# Side-chain replacements in a minibinder against a Bacillales peptidase S1 domain protein

## The starting design and how it sits

The starting design is an 89-residue minibinder modelled against a peptidase S1 domain-containing protein from Bacillales. All structures and effects on binding described here are computed, not measured.

Target sequence, possibly one domain of the protein: MACAKIKAVRQPDLVLITWTRNPLVAGSPRRITSFRVIGSAQPCRATLVTNGLLITALNCLLDDFKIVYQKKTTSISGYLLLQRFRVQ

Starting binder sequence: MTKEELKEIVSSIDRLYVKSRKPKGNLTLEDLEALEEKVKNLSMEDVAELKGAVRKKLKKKRGLDAKTDKEAQEFMVIISSAIDKALSQ

Computed backbone of the complex, before any changes:
């Protein structure tokens, strides 16, 4: 007798994005240096591109995700943590 | 929404902008939730008016256009998302 999966626990989707600005270019945009996804970032996964524009990812992610934490680690770098609870 | 309510909400958003531009400043979850609470009862028409007023305030008061200042553009994306989420409760 195999135990069927009985849990209905919904885990949140998490996206951690680190970013930098180019200090040599005035007015430079924030660009993604790394990212990590737990769960799903769909339909926004394609926007998570190393050296891609942070704002492109935010424009997509913020439709469903909420920024739950962010920090500037230096004047030109930092990270954001975004969270979404999946909708079934 | 009254003209006074609009000015007050725009002023509170401008203060969030100033906070976000400080070297170590950022918008917190609490900041965004407070904004959502302030705007939760606005109509879609009021929200459109509010977003326009915020863009005008940043341009007029601070000389900032989203086309020329990426931090202003990023700020508006985050703020607009919070406002829109408050409407969808």
């Amino acid at each position: 007798m195999a135990c069927a999966k009985i849990k209905a626990v919904r885990q949140p989707d998490l996206v951690l994005i680190t970013w930098t600005r180019n200090p040599l270019v005035a007015g430079s945009p924030r660009r993604i240096t790394s990212f990590r996804v737990i769960g799903s970032a769909q339909p926004c996964r394609a926007t998570l591109v190393t050296n891609g524009l942070l704002i492109t990812a935010l424009n997509c992610l913020l439709d469903d995700f909420k920024i739950v934490y962010q920090k500037k680690t230096t004047s030109i770098s930092g990270y954001l943590l975004l969270q979404r609870f999946r909708v079934q | 929404m009254t003209k006074e309510e609009l000015k007050e909400i725009v002023s509170s958003i401008d203060r969030l902008y100033v906070k976000s531009r400080k070297p170590k400043g950022n918008l917190t979850l609490e900041d965004l939730e407070a904004l959502e609470e302030k705007v939760k009862n606005l109509s879609m028409e009021d929200v459109a008016e509010l977003k326009g007023a915020v863009r005008k305030k940043l341009k007029k008061k601070r000389g900032l256009d989203a086309k020329t200042d990426k931090e202003a553009q990023e700020f508006m994306v985050i703020i607009s998302s919070a406002i829109d989420k408050a409407l969808s409760q």

The binder meets the target with two surfaces. Its fourth helix lays V77, I78 and S81 against a largely hydrophobic patch formed by target I55, L58, N59, L62 and I67. Earlier in that helix, E71 and E74 form salt bridges with target R21 and R30, respectively, while at the far end K85 hydrogen-bonds to the target backbone.

The other surface runs from the end of binder helix 1, through a loop and a short strand, into helix 2. It lies along the target strand spanning K66 to K72.

Each round makes a replacement in the best design so far, called the reference, and is judged against it.

## Round 1: I78M

Against the reference, I78M likely loses on binding by a wide margin. Binder I78, in helix 4, rests against target L58 and I67, and the methionine variant cannot be placed confidently on the target. Both side chains are hydrophobic, so shape is the probable issue: a long, flexible chain may fit poorly where a compact, branched one sits. The starting design remains the reference.

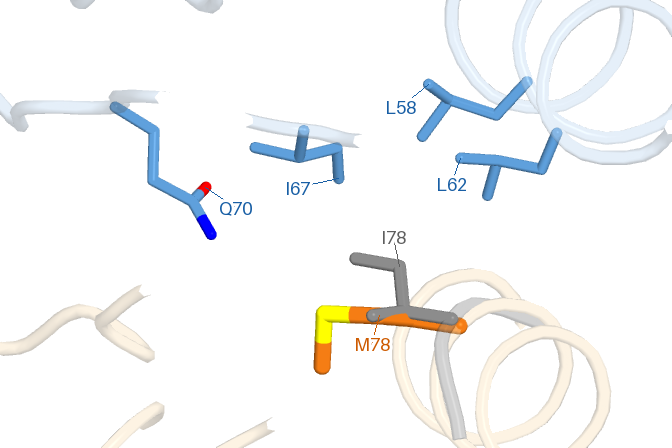
I78M laid onto the reference pose, with the old side chain in gray, the new one in orange, and target L58, L62, I67 and Q70 in blue. Each close-up shows one of several predicted models, with close polar atoms joined by dashes; some don't hold up in repeat predictions, and the text doesn't count them.

## Round 2: K85R

In the K85R variant, predicted recognition of the target is better. Binder K85, in helix 4, hydrogen-bonds to the backbone of target L62 and F65. Arginine keeps the bond to F65, gives up the one to L62 and lies against target K66. Its broad guanidinium group may offer packing surface while still donating hydrogen bonds. K85R is carried forward.

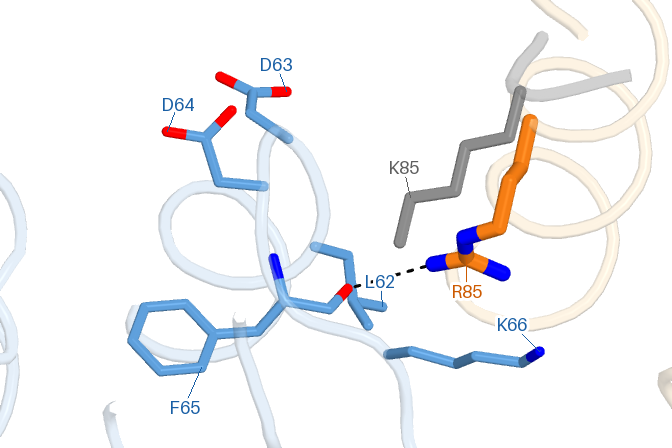
K85R beside target L62, F65 and K66.

## Round 3: G25Y

G25Y is predicted to be highly detrimental to binding. Binder G25 sits in the loop and only grazes target K72, yet tyrosine here leaves no reliable model of the complex. Glycine allows backbone angles that other residues resist, so the loop may need that freedom, or may simply lack room for a ring. G25 stays.

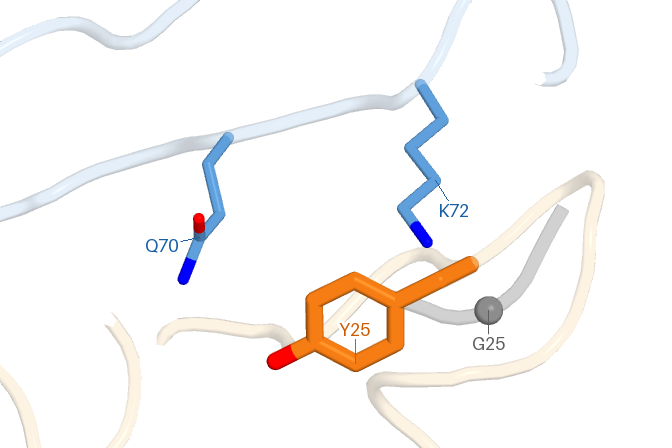
G25Y near target Q70 and K72.

## Round 4: L27R

If the binder takes on L27R, its engagement with the target will likely be severely impaired. L27, in the binder's strand, hydrogen-bonds through its backbone to target Q70. Arginine has the same backbone groups, but the variant's placement becomes uncertain. Leucine may help position the strand in a way that a long, charged side chain cannot. The replacement is dropped.

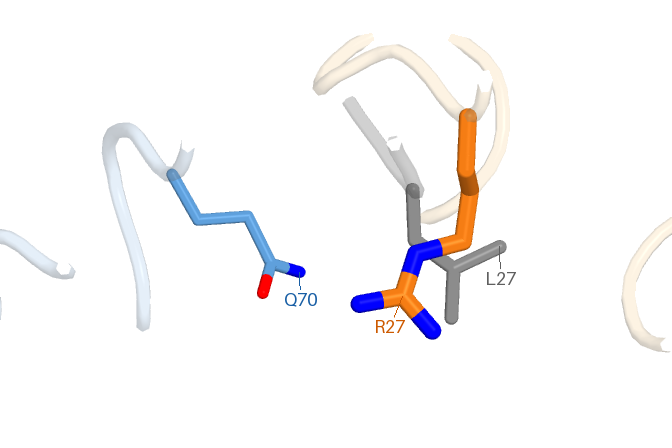
L27R overlaid on the reference pose beside target Q70.

## Round 5: L27I

The prediction classes L27I as roughly affinity-neutral. Isoleucine keeps the strand's backbone hydrogen bond to target Q70. Elsewhere, target R21 loses its packing with binder E71 and its salt bridge with binder E74, at no evident net cost. A hydrophobic residue of the same size seems adequate in this setting, but the reference keeps L27.

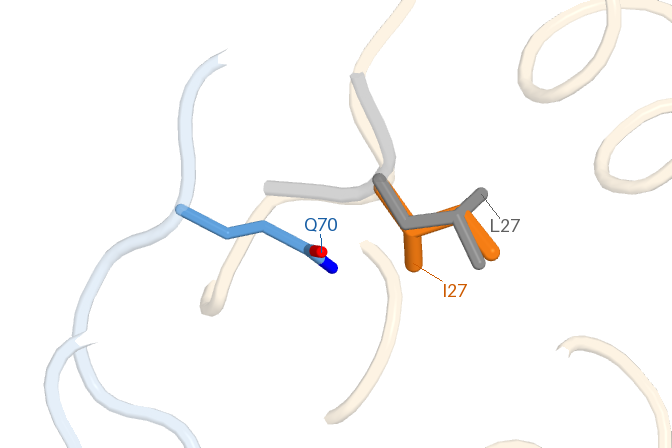
L27I next to target Q70.

## Round 6: E71Q

The E71Q variant is expected to engage the target far less strongly than the reference does. Binder E71, in helix 4, lies against target R21 and forms a salt bridge with it. Glutamine is nearly the same size but neutral, and the variant has no dependable bound arrangement. This points to the negative charge as the important feature. E71 is retained.

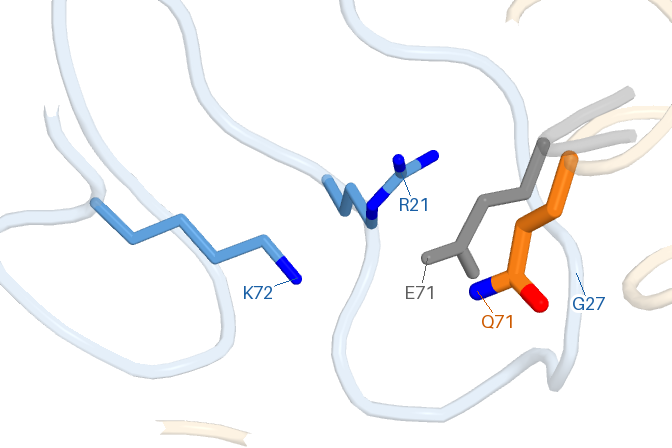
E71Q superimposed on the reference pose, with target R21, G27 and K72.

## Round 7: K24D

Against the reference, K24D likely wins on binding. Binder K24, in the loop, only brushes target K72 and T73. Aspartate makes no lasting target contact of its own, but the backbone of neighbouring G25 gains a hydrogen bond to target K72. Reversing the charge plausibly eases repulsion from target K71 and K72 and lets the loop settle. K24D joins K85R in the reference.

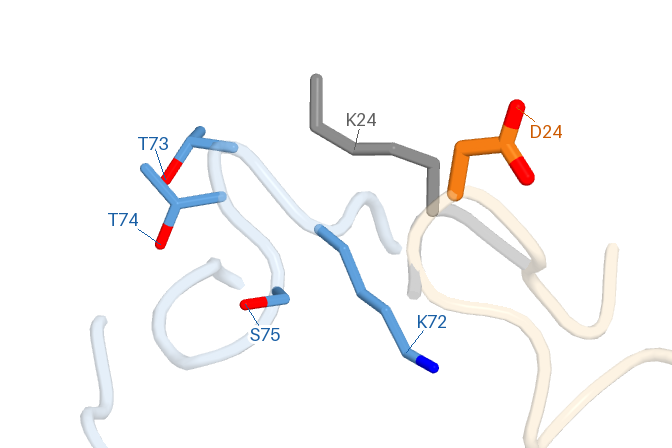
K24D alongside target K72, T73, T74 and S75.

## Round 8: P23S

With P23S, modelled recognition of the target is much poorer. Binder P23 has only glancing contact with target K72, T74 and S75, so lost contacts do not explain why the serine variant has no convincing placement. Proline restricts the backbone and may hold this loop in a useful shape. P23 stays.

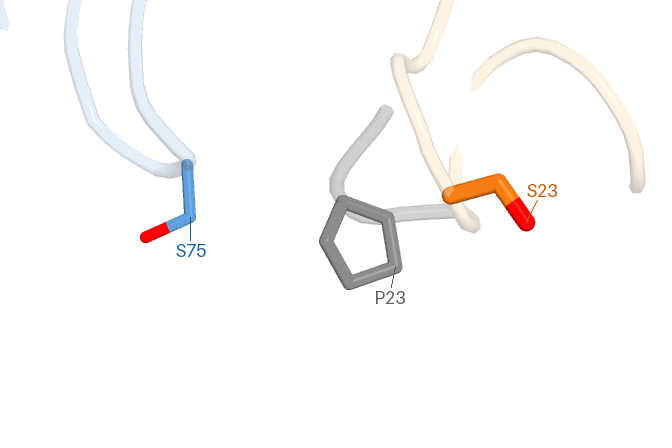
P23S laid over the reference pose near target S75.

## Round 9: V77Q

Applied to this binder, V77Q is predicted to do great harm to binding. V77, in helix 4, nestles against target I55, L58 and N59, and with glutamine the modelled complex becomes unreliable. A longer, polar side chain would probably have to shed water to enter this mostly hydrophobic patch, with little in return. The reference keeps valine.

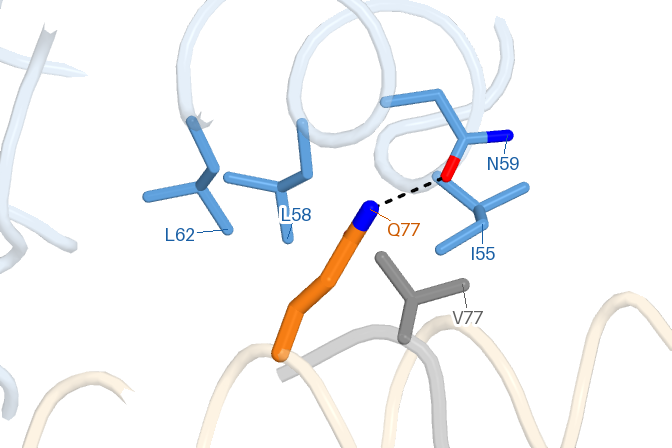
V77Q facing target I55, L58, N59 and L62.

## Round 10: N26H

If the binder takes on N26H, its hold on the target will likely be much weaker. In the reference, strand residue N26 touches target Q70 and K71 and hydrogen-bonds to the backbone of target K72. The histidine variant yields no trustworthy pose. Its ring can also form hydrogen bonds, but may be too bulky or present them at an unsuitable angle. N26 is kept.

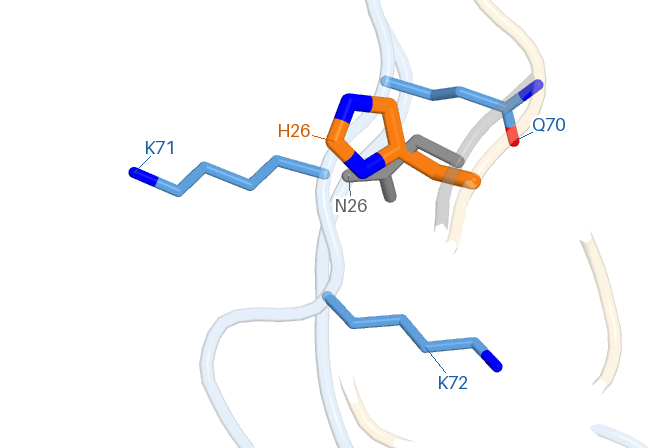
N26H beside target Q70, K71 and K72.

## Round 11: R21Q

R21Q is classed as strongly affinity-enhancing in the prediction. This is the binder's R21, in helix 1, which scarcely reaches target K72. As glutamine, the residue hydrogen-bonds to K72 through its backbone, while the backbones of binder S20, K22 and G25 release that lysine's side chain.

Binder G25 now bonds backbone to backbone with target K72, D24 gains a salt bridge with target K71, and N26 rests on target Y69. As with K24D, removing a positive charge near the target's lysines may allow the whole segment to seat better. The reference now carries R21Q, K24D and K85R.

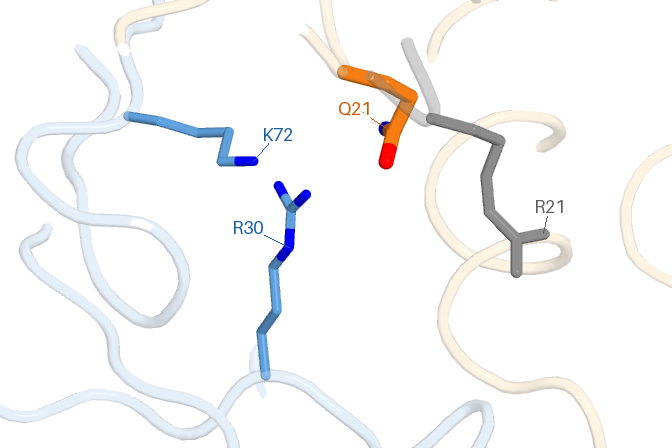
Binder R21Q with target R30 and K72.

## Round 12: E71K

The E71K variant is predicted to engage the target much more weakly than the reference. Binder E71 now touches target R21 and G27, forming a salt bridge with the former and a backbone hydrogen bond with the latter. Lysine would put a positive charge opposite the arginine, and the variant cannot be positioned with confidence. Together with E71Q, this suggests that the site needs an acid. E71 stays.

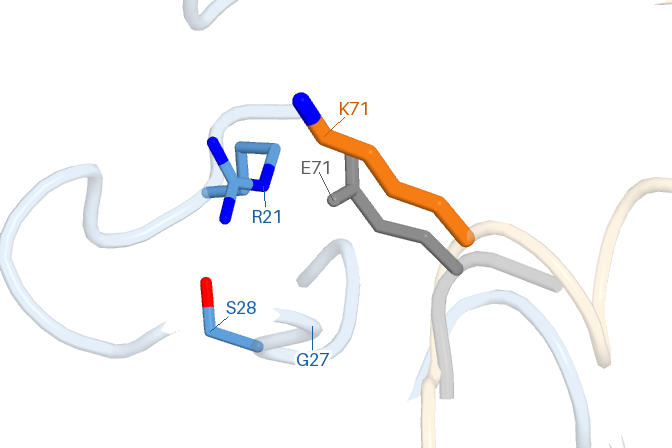
E71K overlaid on the reference pose near target R21, G27 and S28.

## Round 13: L27I

Against the present reference, L27I likely loses heavily on binding. Binder L27 now pairs backbone to backbone with target Q70 and also packs against it, whereas isoleucine has only a bond from its backbone to the Q70 side chain. Binder Q21 and G25 lose their bonds to target K72, and D24 loses its salt bridge to target K71. Older contacts return, from binder S20 and K22 to target K72 and from N26 to target Q70.

The replacement that appears neutral in round 5 thus seems to undo the seating gained with R21Q, perhaps because isoleucine branches close to the backbone. Tolerance in one background need not carry over to another. L27 is retained.

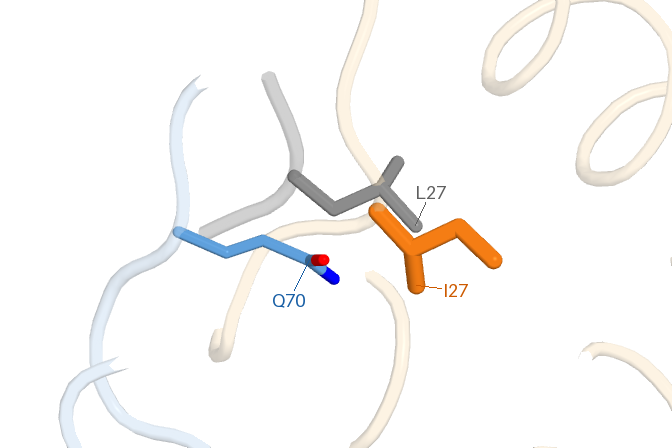
L27I shown with target Q70.

## Round 14: E74D

In the E74D variant, computed recognition of the target is far poorer. Binder E74, in helix 4, lies against target R30 and I55, and holds R30 by both a salt bridge and a hydrogen bond to its backbone. Aspartate keeps the charge but is one methylene shorter, and the variant's pose is uncertain. Reach probably matters here, and the reference keeps glutamate.

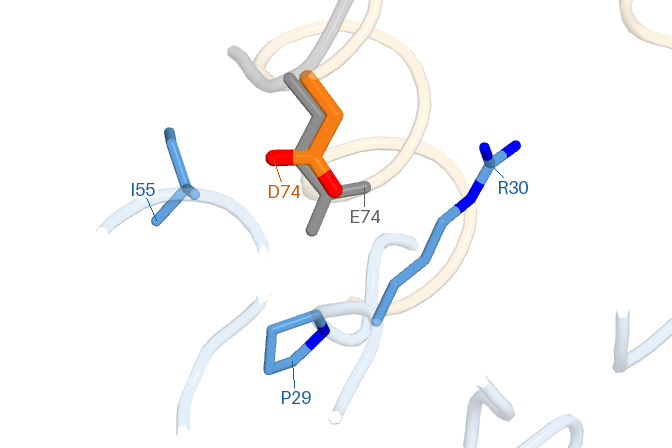
E74D superimposed on the reference pose, with target P29, R30 and I55.

## Round 15: L29E

L29E is predicted to be very damaging to binding. Binder L29, at the start of helix 2, shares a backbone hydrogen bond with target V68 and packs against that valine. No credible complex emerges with glutamate. A carboxylate is a poor partner for a hydrophobic side chain, and the mismatch may also unsettle the backbone pairing. L29 stays.

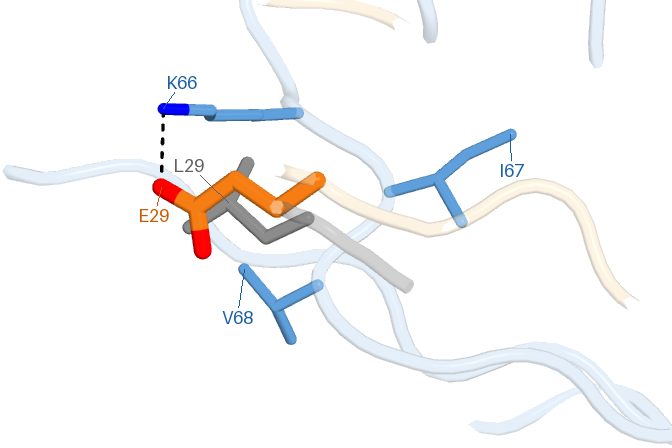
L29E beside target K66, I67 and V68.

## Round 16: L27E

With L27E, the binder's engagement with the target will likely be greatly impaired. Glutamate still lies against target Q70 and forms a side-chain hydrogen bond to it. However, leucine's backbone pairing with Q70 disappears, as does the salt bridge from binder D24 to target K71. The new bond apparently cannot make up for a disturbed strand. The replacement is dropped.

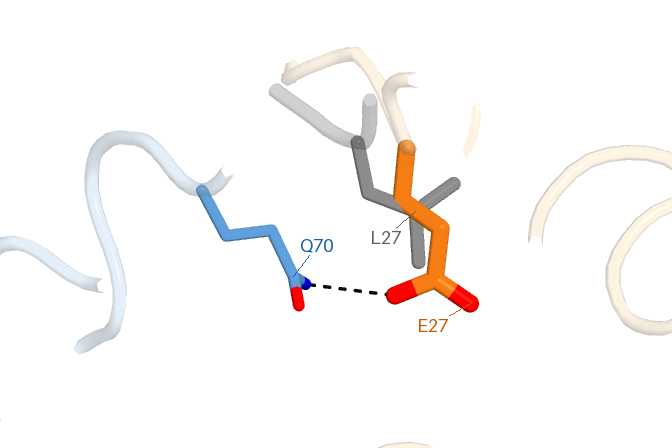
L27E next to target Q70.

## Round 17: T28M

The computed classification of T28M is about affinity-neutral. Binder T28, in the strand, leans on target Y69, and methionine does the same. Since these side chains differ in length and polarity, the contact seems fairly undemanding. The reference keeps T28.

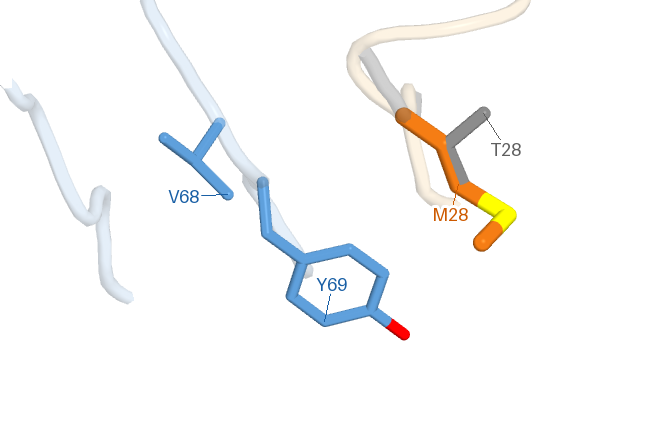
T28M with target V68 and Y69.

## Round 18: R85V

The R85V variant is expected to bind far less strongly than the reference. Binder R85 hydrogen-bonds to the backbone of target F65 and rests against target K66, while the valine variant has no well-supported placement. Valine lacks the length and the hydrogen-bonding tip that lysine and arginine share, which may account for the loss. R85 is retained.

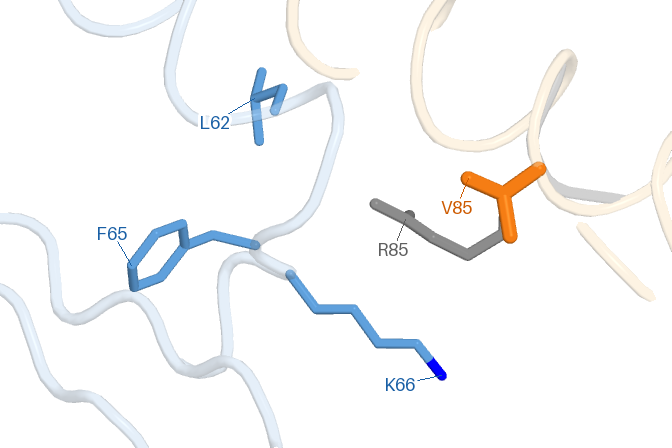
R85V laid onto the reference pose near target L62, F65 and K66.

## The resulting design

The best design in this series carries R21Q, K24D and K85R. It ranks far above the start in predicted binding, and its interface is modelled with confidence.

Final binder sequence: MTKEELKEIVSSIDRLYVKSQKPDGNLTLEDLEALEEKVKNLSMEDVAELKGAVRKKLKKKRGLDAKTDKEAQEFMVIISSAIDRALSQ

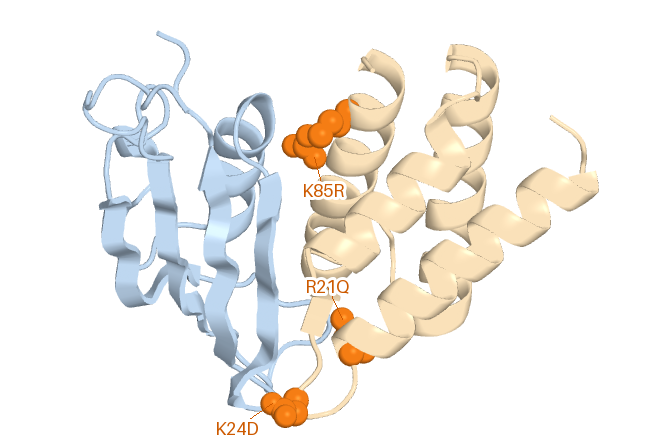
The whole final complex, with the target in pale blue, the binder in pale orange and the side chains changed by R21Q, K24D and K85R as orange spheres.

## What this target wants from a binder

On binder helix 4, the predictions favor compact, branched hydrophobic residues at 77 and 78, facing target I55, L58 and I67. They favor glutamates at 71 and 74, opposite target R21 and R30, with charge appearing essential at 71 and length at 74. At 85 they favor a long hydrogen-bond donor that reaches the backbone of target F65, with arginine ahead of lysine.

Along the target strand, the predictions favor backbone pairing from binder G25, L27 and L29 to target K72, Q70 and V68, respectively. That arrangement appears best served by proline at 23, glycine at 25, asparagine at 26 and leucine at 27 and 29, while 28 accepts threonine or methionine. Near target K71 and K72, glutamine at binder 21 and aspartate at 24 are preferred to basic residues.

The predictions argue against polar or charged residues at the hydrophobic contacts, shorter side chains at 74 or 85, and loss of the loop's proline or glycine. They also call for caution with conservative replacements, whose effect can depend on how the rest of the binder sits.